# Redesigning an antibody Fv against a DUF5348 protein

The target is a DUF5348 domain-containing protein from Thermanaerothrix: MGHRVEVILRTQGGRQLPWMVVHQGRVLPITEWGRAWVDWDGEHYLVRLEGQICELWHNTAETVWYLRDVAGSTHPA

The starting Fv, numbered sequentially along each chain, is: VH: EVQLQQSGPELVQPGASVKISCKTSGYTFTKRYIHWVKQSHGKSLEWIGGINPYYGYTSYKQSFKDKATLTVDKSSSTAYMELNSLTSEDSAVYYCATSNLGYWGQGTLVTVSA VL: DILLTQSPAILSVSPGERVSFSCRASQSVFEVLHWFQQRINGSPRLLIEYPSKLLSGIPSRFSGSGSGTDFTLTINSVESEDIADYYCQQDFYYPITFGSGTKLEIK

Predicted structure:
Amino acid sequence: MGHRVEVILRTQGGRQLPWMVVHQGRVLPITEWGRAWVDWDGEHYLVRLEGQICELWHNTAETVWYLRDVAGSTHPA
Amino acid sequence: EVQLQQSGPELVQPGASVKISCKTSGYTFTKRYIHWVKQSHGKSLEWIGGINPYYGYTSYKQSFKDKATLTVDKSSSTAYMELNSLTSEDSAVYYCATSNLGYWGQGTLVTVSA
Amino acid sequence: DILLTQSPAILSVSPGERVSFSCRASQSVFEVLHWFQQRINGSPRLLIEYPSKLLSGIPSRFSGSGSGTDFTLTINSVESEDIADYYCQQDFYYPITFGSGTKLEIK
Repeated sequence: MGHRVEVILRTQGGRQLPWMVVHQGRVLPITEWGRAWVDWDGEHYLVRLEGQICELWHNTAETVWYLRDVAGSTHPA
Repeated sequence: EVQLQQSGPELVQPGASVKISCKTSGYTFTKRYIHWVKQSHGKSLEWIGGINPYYGYTSYKQSFKDKATLTVDKSSSTAYMELNSLTSEDSAVYYCATSNLGYWGQGTLVTVSA
Repeated sequence: DILLTQSPAILSVSPGERVSFSCRASQSVFEVLHWFQQRINGSPRLLIEYPSKLLSGIPSRFSGSGSGTDFTLTINSVESEDIADYYCQQDFYYPITFGSGTKLEIK
């Protein structure tokens, strides 16, 4: 489904937002922030990372972040 | 199969309110956002807002914040949209749809008579 | 708000012809653009997510491409059942917005 990652948060406007993603020892800056939403399974963010649009998901029950490539990952075409 | 069944057409007077229902089946109601979309005759589709059925959180297009109110009833797997202070500009077909806009209701025609 | 402009407003083609629909965004939406079909008296139907990912059950004559601000939907060989309005839609930014639409007519 997606890769477990660590996320560095930054406070903006009184709430914490994802700022950088740590995956396999690499610290990757988020360069664009799209829409965000809260669903039954946690917080979801569309972000641009390494030139690609990804979904960043904070599973609040597990307290774990996941990263997936929306262009290639979850919808059969 | 996923289905969204909307309430029937409404003919209403200016200044009134209307509440449109969207009854869902074929999936776990709380696991998908419900979005609402307006389509005026001969015009494009316009997103009104969306609601998270699990928490009840809403987001609205700014132009609809004072016009539309989105709610859900988890026990009946039904989403609702109330439109208030109706004018002729509110005459349109209104759709509900799941997250990703992959499944849509059949639409509800609202006609505001002069 | 992101404005999506579709051109032309009406496409008239003969059966079997290749047709292309244009969608231009007022600012980059990257790859977060999708295409819908709406037949007369019908609800919108999602055809393509992200510029090129065809949904299950959609005929392979449909394809999409583009990135940033310029996007194209193509029907390789138009069939009569393809008579419909076609809309692009972005949801990288709120509010979610739809394009102005292109009507496909068959001569």

Every structure and every effect on binding described here comes from computation, not from experiment.

Candidate 1 combines VH K31R/G102E with VL F92W. VH Lys31 rests on target Trp40, and VH Gly102 makes no lasting contact. VL Phe92, in CDR-L3, lies against target Glu32, Trp33, Gly34, Leu46 and Ile53, with a hydrogen bond between its backbone and that of Arg35. The result is expected to be a stronger binder and becomes the baseline. Arg31 stays on Trp40, Glu102 remains uninvolved, and Trp92 keeps the old contacts while reaching Val47. Nearby, VL Glu31 gains a salt bridge to target Arg48 and VL Phe30 leaves Ile53. The larger ring may fill this patch better, though no replacement can be credited alone.

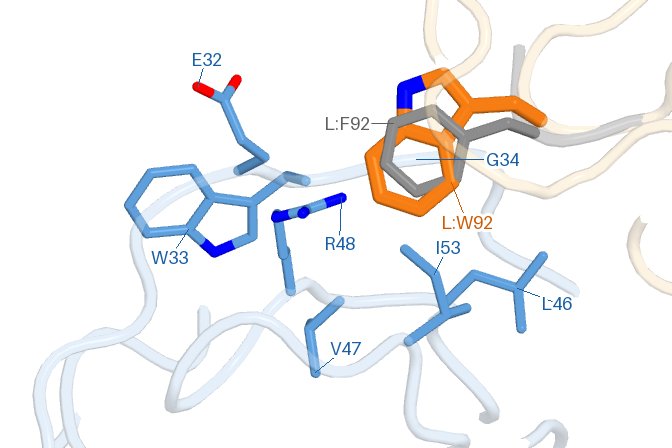
VL F92W among target Glu32, Trp33, Gly34, Leu46, Val47, Arg48 and Ile53, with the old side chain gray, the new one orange and target residues blue. Dashes in these pictures mark polar contacts in a single prediction; the discussion ignores those that don't recur across predictions.

Candidate 2 makes the replacement VH Y33D in CDR-H1. The tyrosine lies along target Trp37, Val38 and Asp39 and hydrogen-bonds to the Val38 backbone. A weaker binder is expected. Asp33 loses those contacts and puts its negative charge near Asp39, so short reach and repulsion probably both count against it.

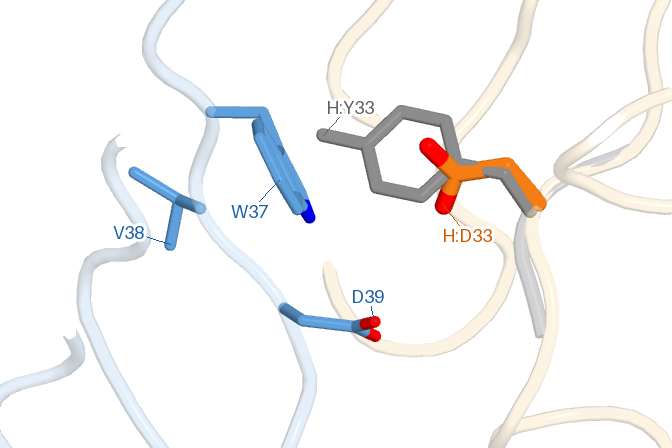
VH Y33D beside target Trp37, Val38 and Asp39.

Candidate 3 tries VH Y54R, at a CDR-H2 tyrosine that leans on target Trp40. It is expected to be a much weaker binder. Arg54 still meets Trp40 and even hydrogen-bonds to its backbone, but VH Tyr33 loses Trp37 and its bond to Val38, while VH Tyr55 loses Asp39. With these neighbors, the local gain seems to cost better contacts elsewhere.

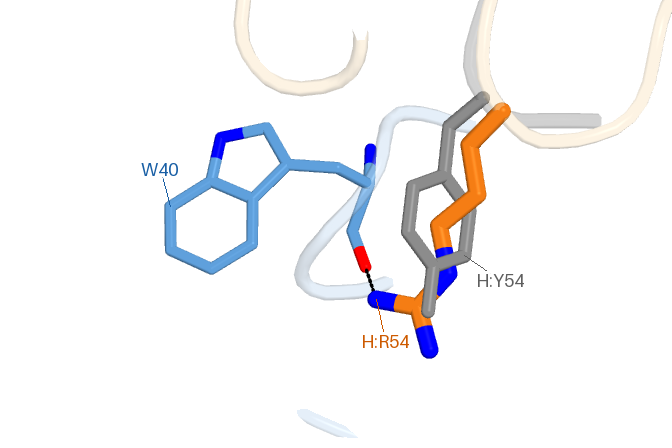
VH Y54R beside target Trp40.

Candidate 4 joins VH R31Y/Y54V to VL K53I/D91W. Both VH residues touch target Trp40, VL Lys53 grazes Val70, and VL Asp91 holds Arg35 through a salt bridge and a backbone hydrogen bond. This Fv is expected to bind far more weakly. It has no reliable modelled position on the target. Removing the charge partner of Arg35 is a plausible cause, but the replacements cannot be separated.

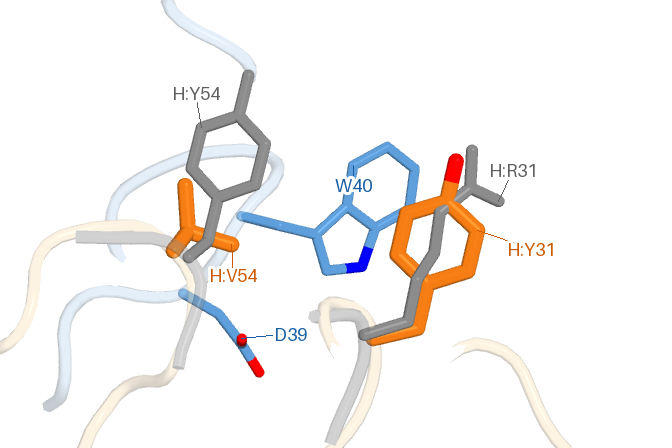
VH R31Y/Y54V overlaid on the earlier design's pose, near target Asp39 and Trp40.

Candidate 5 changes a CDR-L1 ring that contacts target Glu32 and Arg48, with VL F30H. The expectation is a weaker binder. His30 keeps both contacts, adds Ile53 and hydrogen-bonds to Arg48, while the salt bridge from VL Glu31 disappears. The contacts do not clearly explain the decline, though a less polar ring may suit this spot better.

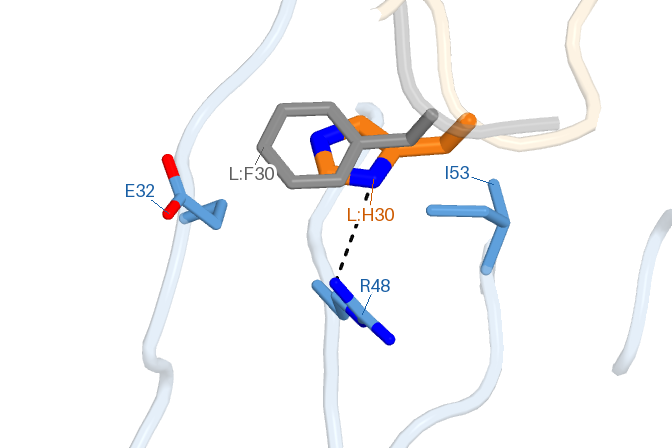
VL F30H with target Glu32, Arg48 and Ile53.

Candidate 6 carries VH T30R/N52T/Y54N and VL Y50F. VH Thr30 brushes target Asp39 and Trp40, VH Asn52 hydrogen-bonds to Asp39 and the Val38 backbone, VH Tyr54 meets Trp40, and VL Tyr50 covers Val70 and Ala71. Together they are expected to give a much weaker binder. Phe50 and Asn54 keep their partners and Arg30 skims Trp40, but Thr52 only rests against Asp39. VH Tyr33 also loses Trp37, Asp39 and its bond to Val38, suggesting a looser hold on this target strand.

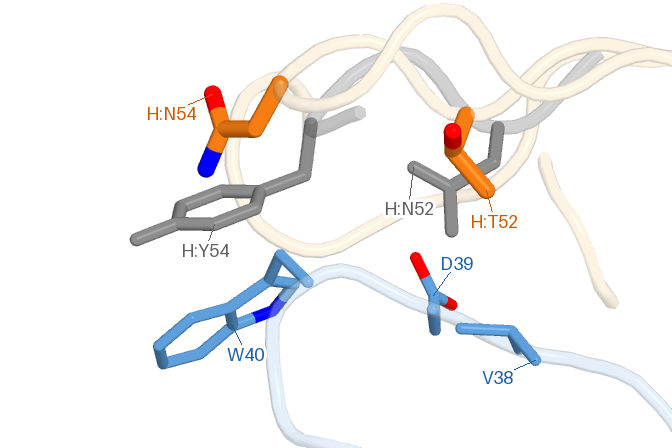
VH N52T/Y54N near target Val38, Asp39 and Trp40.

Candidate 7 is VL W92Q alone. The tryptophan spans target Glu32, Trp33, Gly34, Leu46, Val47 and Ile53, and its backbone pairs with that of Arg35. Expected binding is far weaker, and the complex cannot be modelled with confidence. Glutamine has the same backbone groups to offer, so the likely loss is the broad ring against a largely hydrophobic surface.

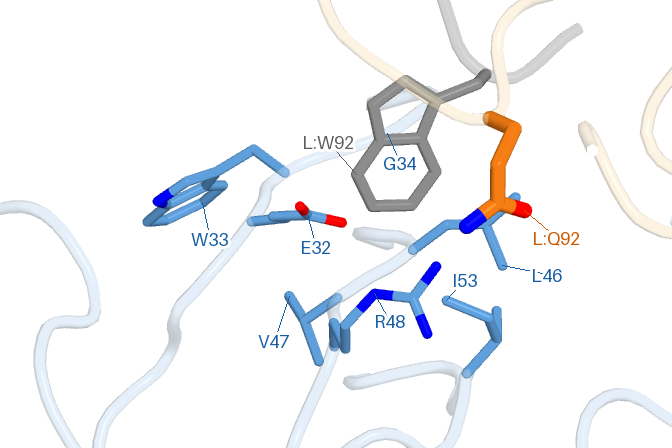
VL W92Q among target Glu32, Trp33, Gly34, Leu46, Val47, Arg48 and Ile53.

Candidate 8 introduces VL E31Q/V32W/W92H/Y94L. In the baseline, Glu31 pairs with target Arg48, Val32 touches Ile53, Trp92 covers the patch around Leu46, and Tyr94 lies against Arg35. The combination is expected to be a much weaker binder. No dependable binding geometry emerges. A smaller, more polar ring at 92 and crowding at 32 are both possible causes.

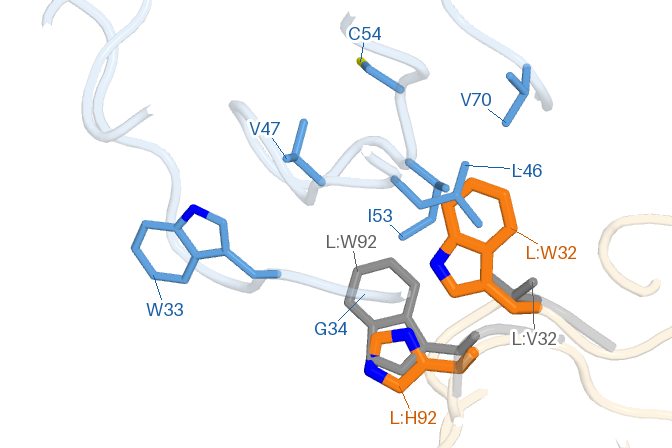
VL V32W/W92H overlaid on the earlier design's pose, with target Trp33, Gly34, Leu46, Val47, Ile53, Cys54 and Val70.

Candidate 9 pairs VH R31K with VL E31D/V32T/W92Q. The outgoing residues contact target Trp40, Arg48, Ile53 and the Leu46 patch, respectively. A far weaker binder is expected, with its placement on the target uncertain. W92Q had that effect by itself in candidate 7, so we learn little about the other replacements except that they do not rescue it.

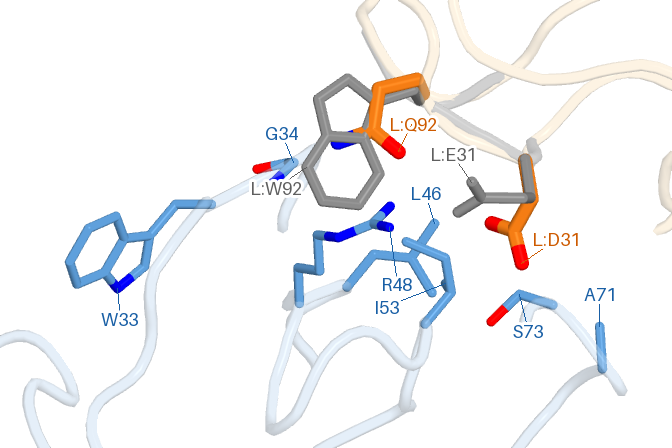
VL E31D/W92Q overlaid on the earlier design's pose, with target Trp33, Gly34, Leu46, Arg48, Ile53, Ala71 and Ser73.

Candidate 10 brings together VH Y57R and VL V32I/Y50K/Y94N. VH Tyr57 sits on target Val38, while VL Val32 meets Ile53, VL Tyr50 meets Val70 and Ala71, and VL Tyr94 meets Arg35. It is expected to bind much more weakly than the baseline. The model finds no convincing arrangement, perhaps because charged side chains now replace rings that faced small hydrophobic residues.

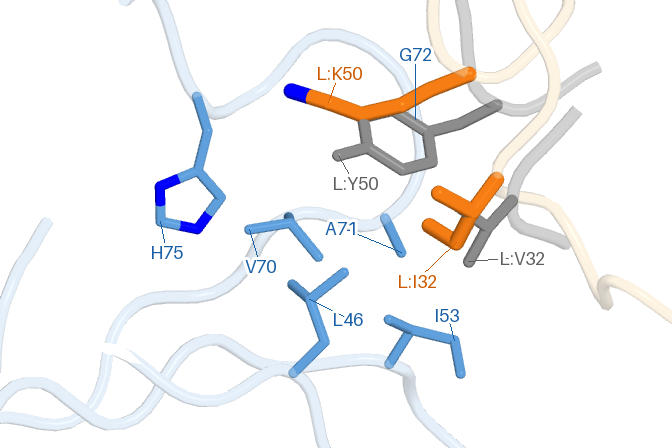
VL V32I/Y50K near target Leu46, Ile53, Val70, Ala71, Gly72 and His75.

Candidate 11 has VH R31S/Y57P and VL W92Y/Y94K. The VH positions touch target Trp40 and Val38, and the VL positions touch the Leu46 patch and Arg35. These replacements are expected to make a far weaker binder, and its orientation is unresolved. Proline could distort CDR-H2, and Lys94 could repel Arg35. The result gives no separate verdict on tyrosine at 92.

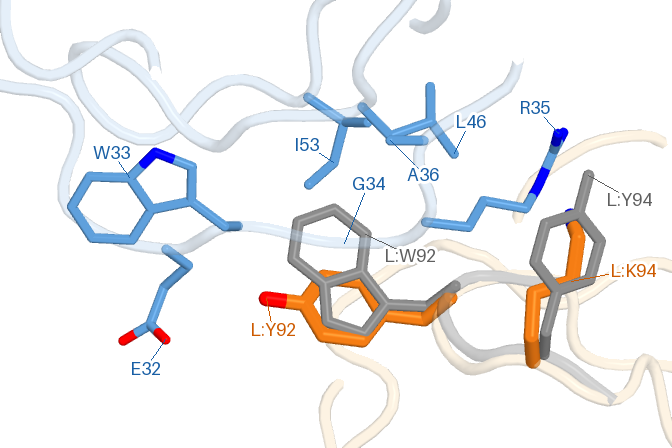
VL W92Y/Y94K overlaid on the earlier design's pose, with target Glu32, Trp33, Gly34, Arg35, Ala36, Leu46 and Ile53.

Candidate 12 uses VH N52R, replacing the asparagine that hydrogen-bonds to target Asp39 and the Val38 backbone. Much weaker binding is expected. Arg52 lies against Val38 and keeps that backbone bond, but not the bond to Asp39. VH Tyr33 and Tyr55 both lose Asp39, and Tyr33 loses its own bond to Val38. Although VL Glu31 picks up Ile53, the long arginine probably crowds its VH neighbors.

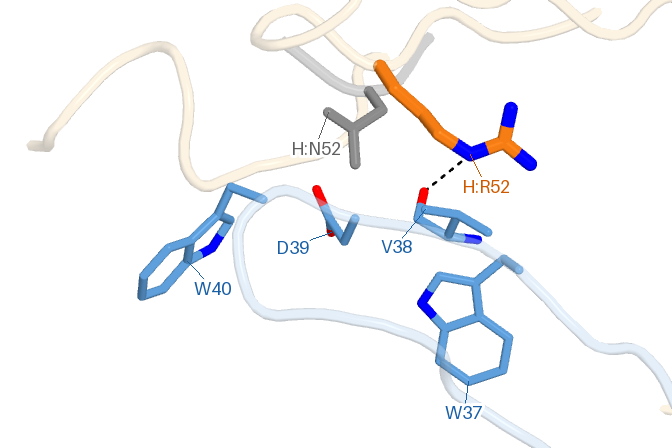
VH N52R beside target Trp37, Val38, Asp39 and Trp40.

Candidate 13 applies VL Y94D to the ring lying against target Arg35. It is expected to be a weaker binder. Asp94 keeps the contact and forms a salt bridge with Arg35, yet VH Tyr33 loses Trp37, Asp39 and its bond to Val38. Arg35 already pairs with VL Asp91, so another acid may add less than the ring did in supporting the surrounding interface.

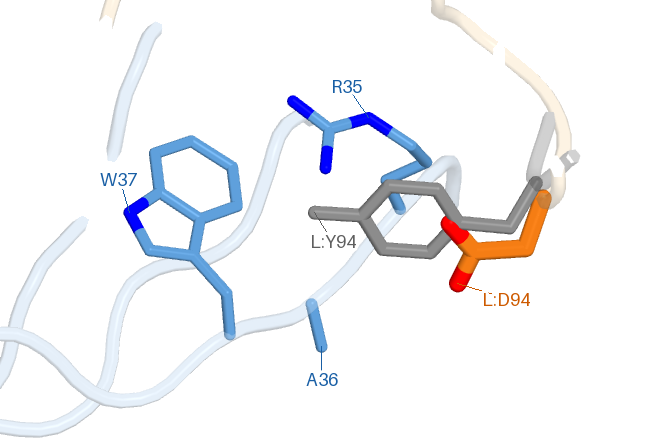
VL Y94D beside target Arg35, Ala36 and Trp37.

Candidate 14 consists of VH N52D/Y55N and VL D91N/Y94R. VH Asn52 and Tyr55 both engage target Val38 and Asp39, while VL Asp91 and Tyr94 both engage Arg35. The expected outcome is a much weaker binder, with no trustworthy model of the complex. Charge offers a possible explanation: an acid is placed near Asp39, while Arg35 loses its acidic partner and gains a positive neighbor.

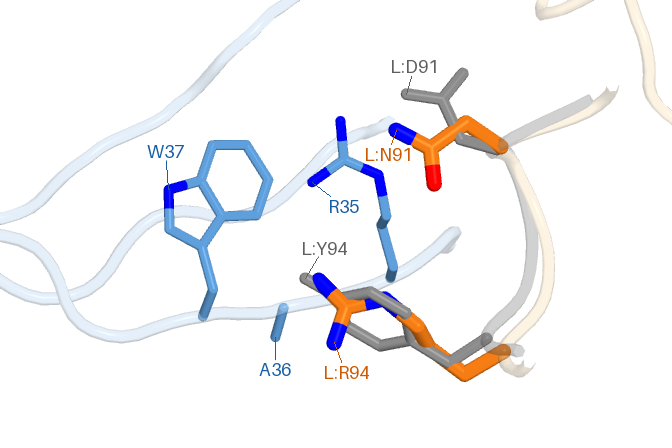
VL D91N/Y94R overlaid on the earlier design's pose, with target Arg35, Ala36 and Trp37.

Candidate 15 makes only VL E31L, at the CDR-L1 glutamate that forms a salt bridge with target Arg48. This version is expected to be a far weaker binder. It cannot be placed reliably on the target. Leucine may be a poor match for these polar surroundings. The lost bridge is unlikely to be the whole reason, since the starting design binds in the model without it.

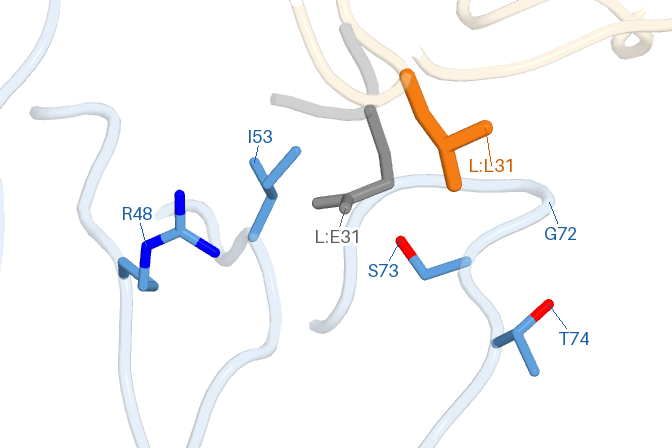
VL E31L near target Arg48, Ile53, Gly72, Ser73 and Thr74.

Candidate 16 combines VH Y54E with VL F30V/E31D. VH Tyr54 touches target Trp40, VL Phe30 touches Glu32 and Arg48, and VL Glu31 pairs with Arg48. The Fv is expected to bind far more weakly, and it shifts on the target. Glu54 and Asp31 find no stable partners, and Val30 retains only Glu32. VH Arg31 leaves Trp40, and VH Tyr33 gives up Trp37 and its Val38 bond for a bond to Asp39. VH Tyr57 reaches Asp39 and Trp40, but this apparently cannot offset losses at both ends of the interface.

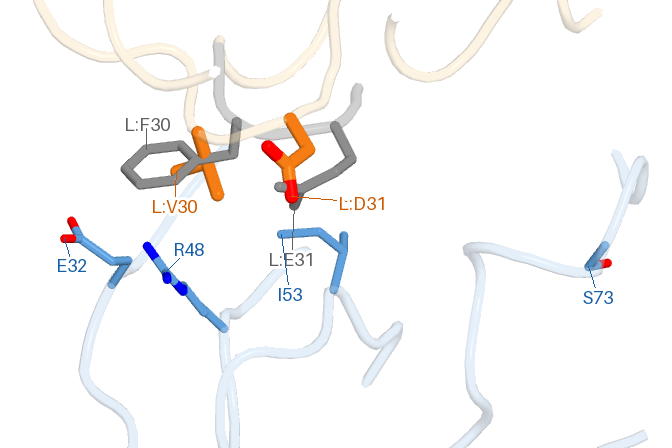
VL F30V/E31D with target Glu32, Arg48, Ile53 and Ser73.

Candidate 17 tests VL Y93K, at a CDR-L3 tyrosine with no consistent target contact. It is expected to be a stronger binder and takes over as the baseline. Lys93 lightly brushes target Trp33, Gly34 and Arg35, VL Phe30 regains Ile53, and the salt bridge between VL Glu31 and Arg48 is lost. These changes do not readily explain the gain, though the loop may sit a little better against the target strand.

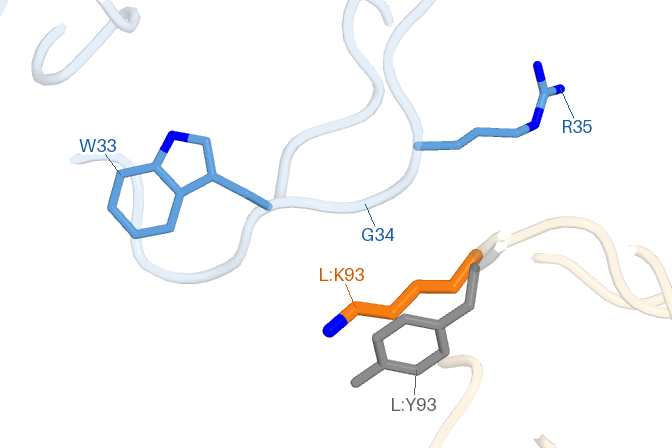
VL Y93K beside target Trp33, Gly34 and Arg35.

Candidate 18 makes VH Y33R/N52G/Y54R/Y57V. Tyr33 contacts target Trp37 and Asp39, Asn52 hydrogen-bonds to Asp39, and both bond to the Val38 backbone. Tyr54 rests on Trp40 and Tyr57 on Val38. A stronger binder is expected, and the set is carried forward. Arg33 preserves the tyrosine's contacts while bringing positive charge near Asp39, Arg54 lies on Trp40 and bonds to its backbone, and Val57 still meets Val38. Gly52 makes no lasting contact, VH Tyr55 leaves Val38 and Asp39, and VL Tyr94 gains Trp37. Y54R alone was harmful in candidate 3, so context seems to matter: glycine may make room for the arginines, although this was not tested separately.

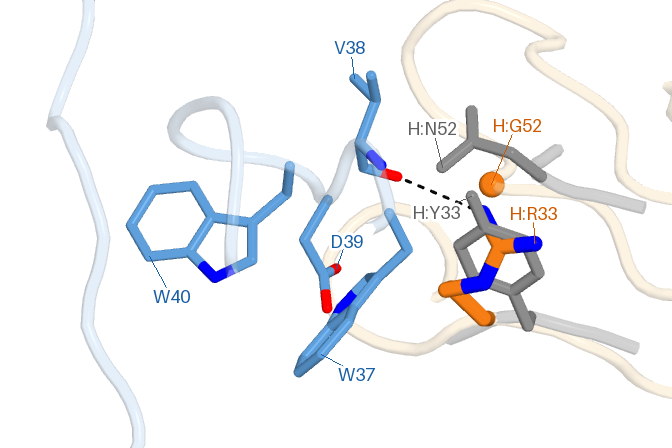
VH Y33R/N52G beside target Trp37, Val38, Asp39 and Trp40.

Candidate 18 is the best design overall. It carries VH K31R/Y33R/N52G/Y54R/Y57V/G102E and VL F92W/Y93K, has a confidently modelled interface, and is expected to be a much stronger binder than the starting Fv.

Its sequence is: VH: EVQLQQSGPELVQPGASVKISCKTSGYTFTRRRIHWVKQSHGKSLEWIGGIGPRYGVTSYKQSFKDKATLTVDKSSSTAYMELNSLTSEDSAVYYCATSNLEYWGQGTLVTVSA VL: DILLTQSPAILSVSPGERVSFSCRASQSVFEVLHWFQQRINGSPRLLIEYPSKLLSGIPSRFSGSGSGTDFTLTINSVESEDIADYYCQQDWKYPITFGSGTKLEIK

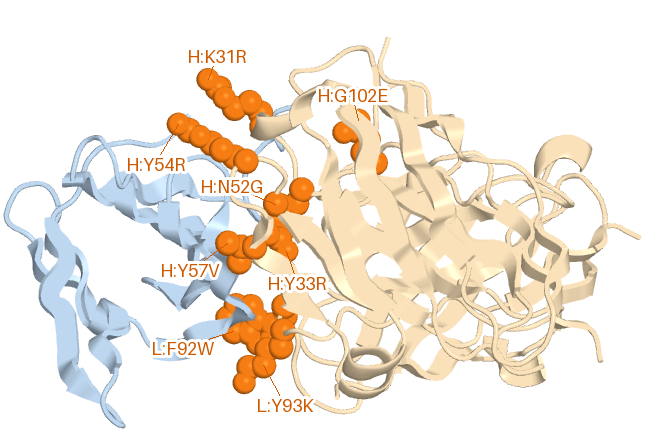
The final complex, with the target pale blue, the binder pale orange and side chains that differ from the start shown as orange spheres.

For VL, the predictions favor a large aromatic at 92, preferably tryptophan, covering target Gly34, Leu46, Val47 and Ile53 while its backbone pairs with Arg35. That arginine is well served by an acid at VL 91 and a ring at VL 94. Around this center, the best design keeps VL Phe30 and Val32 against Ile53 and VL Tyr50 against Val70 and Ala71. Glutamate is favored at VL 31, even without a lasting salt bridge, and lysine at VL 93.

For VH, they favor a long side chain at 33, tyrosine or arginine, that lies along target Trp37 and Asp39 and hydrogen-bonds to the Val38 backbone. Arginines at VH 31 and 54 can cover Trp40, and valine at VH 57 suffices for Val38. Arg33, Gly52, Arg54 and Val57 are supported only as a set.

The predictions argue against an acid facing target Asp39, glutamine at VL 92, leucine at VL 31 and a bulky side chain at VH 52. They also caution against adding a hydrogen bond or salt bridge at a neighbor's expense, especially when VH 33 loses its hold on the target backbone.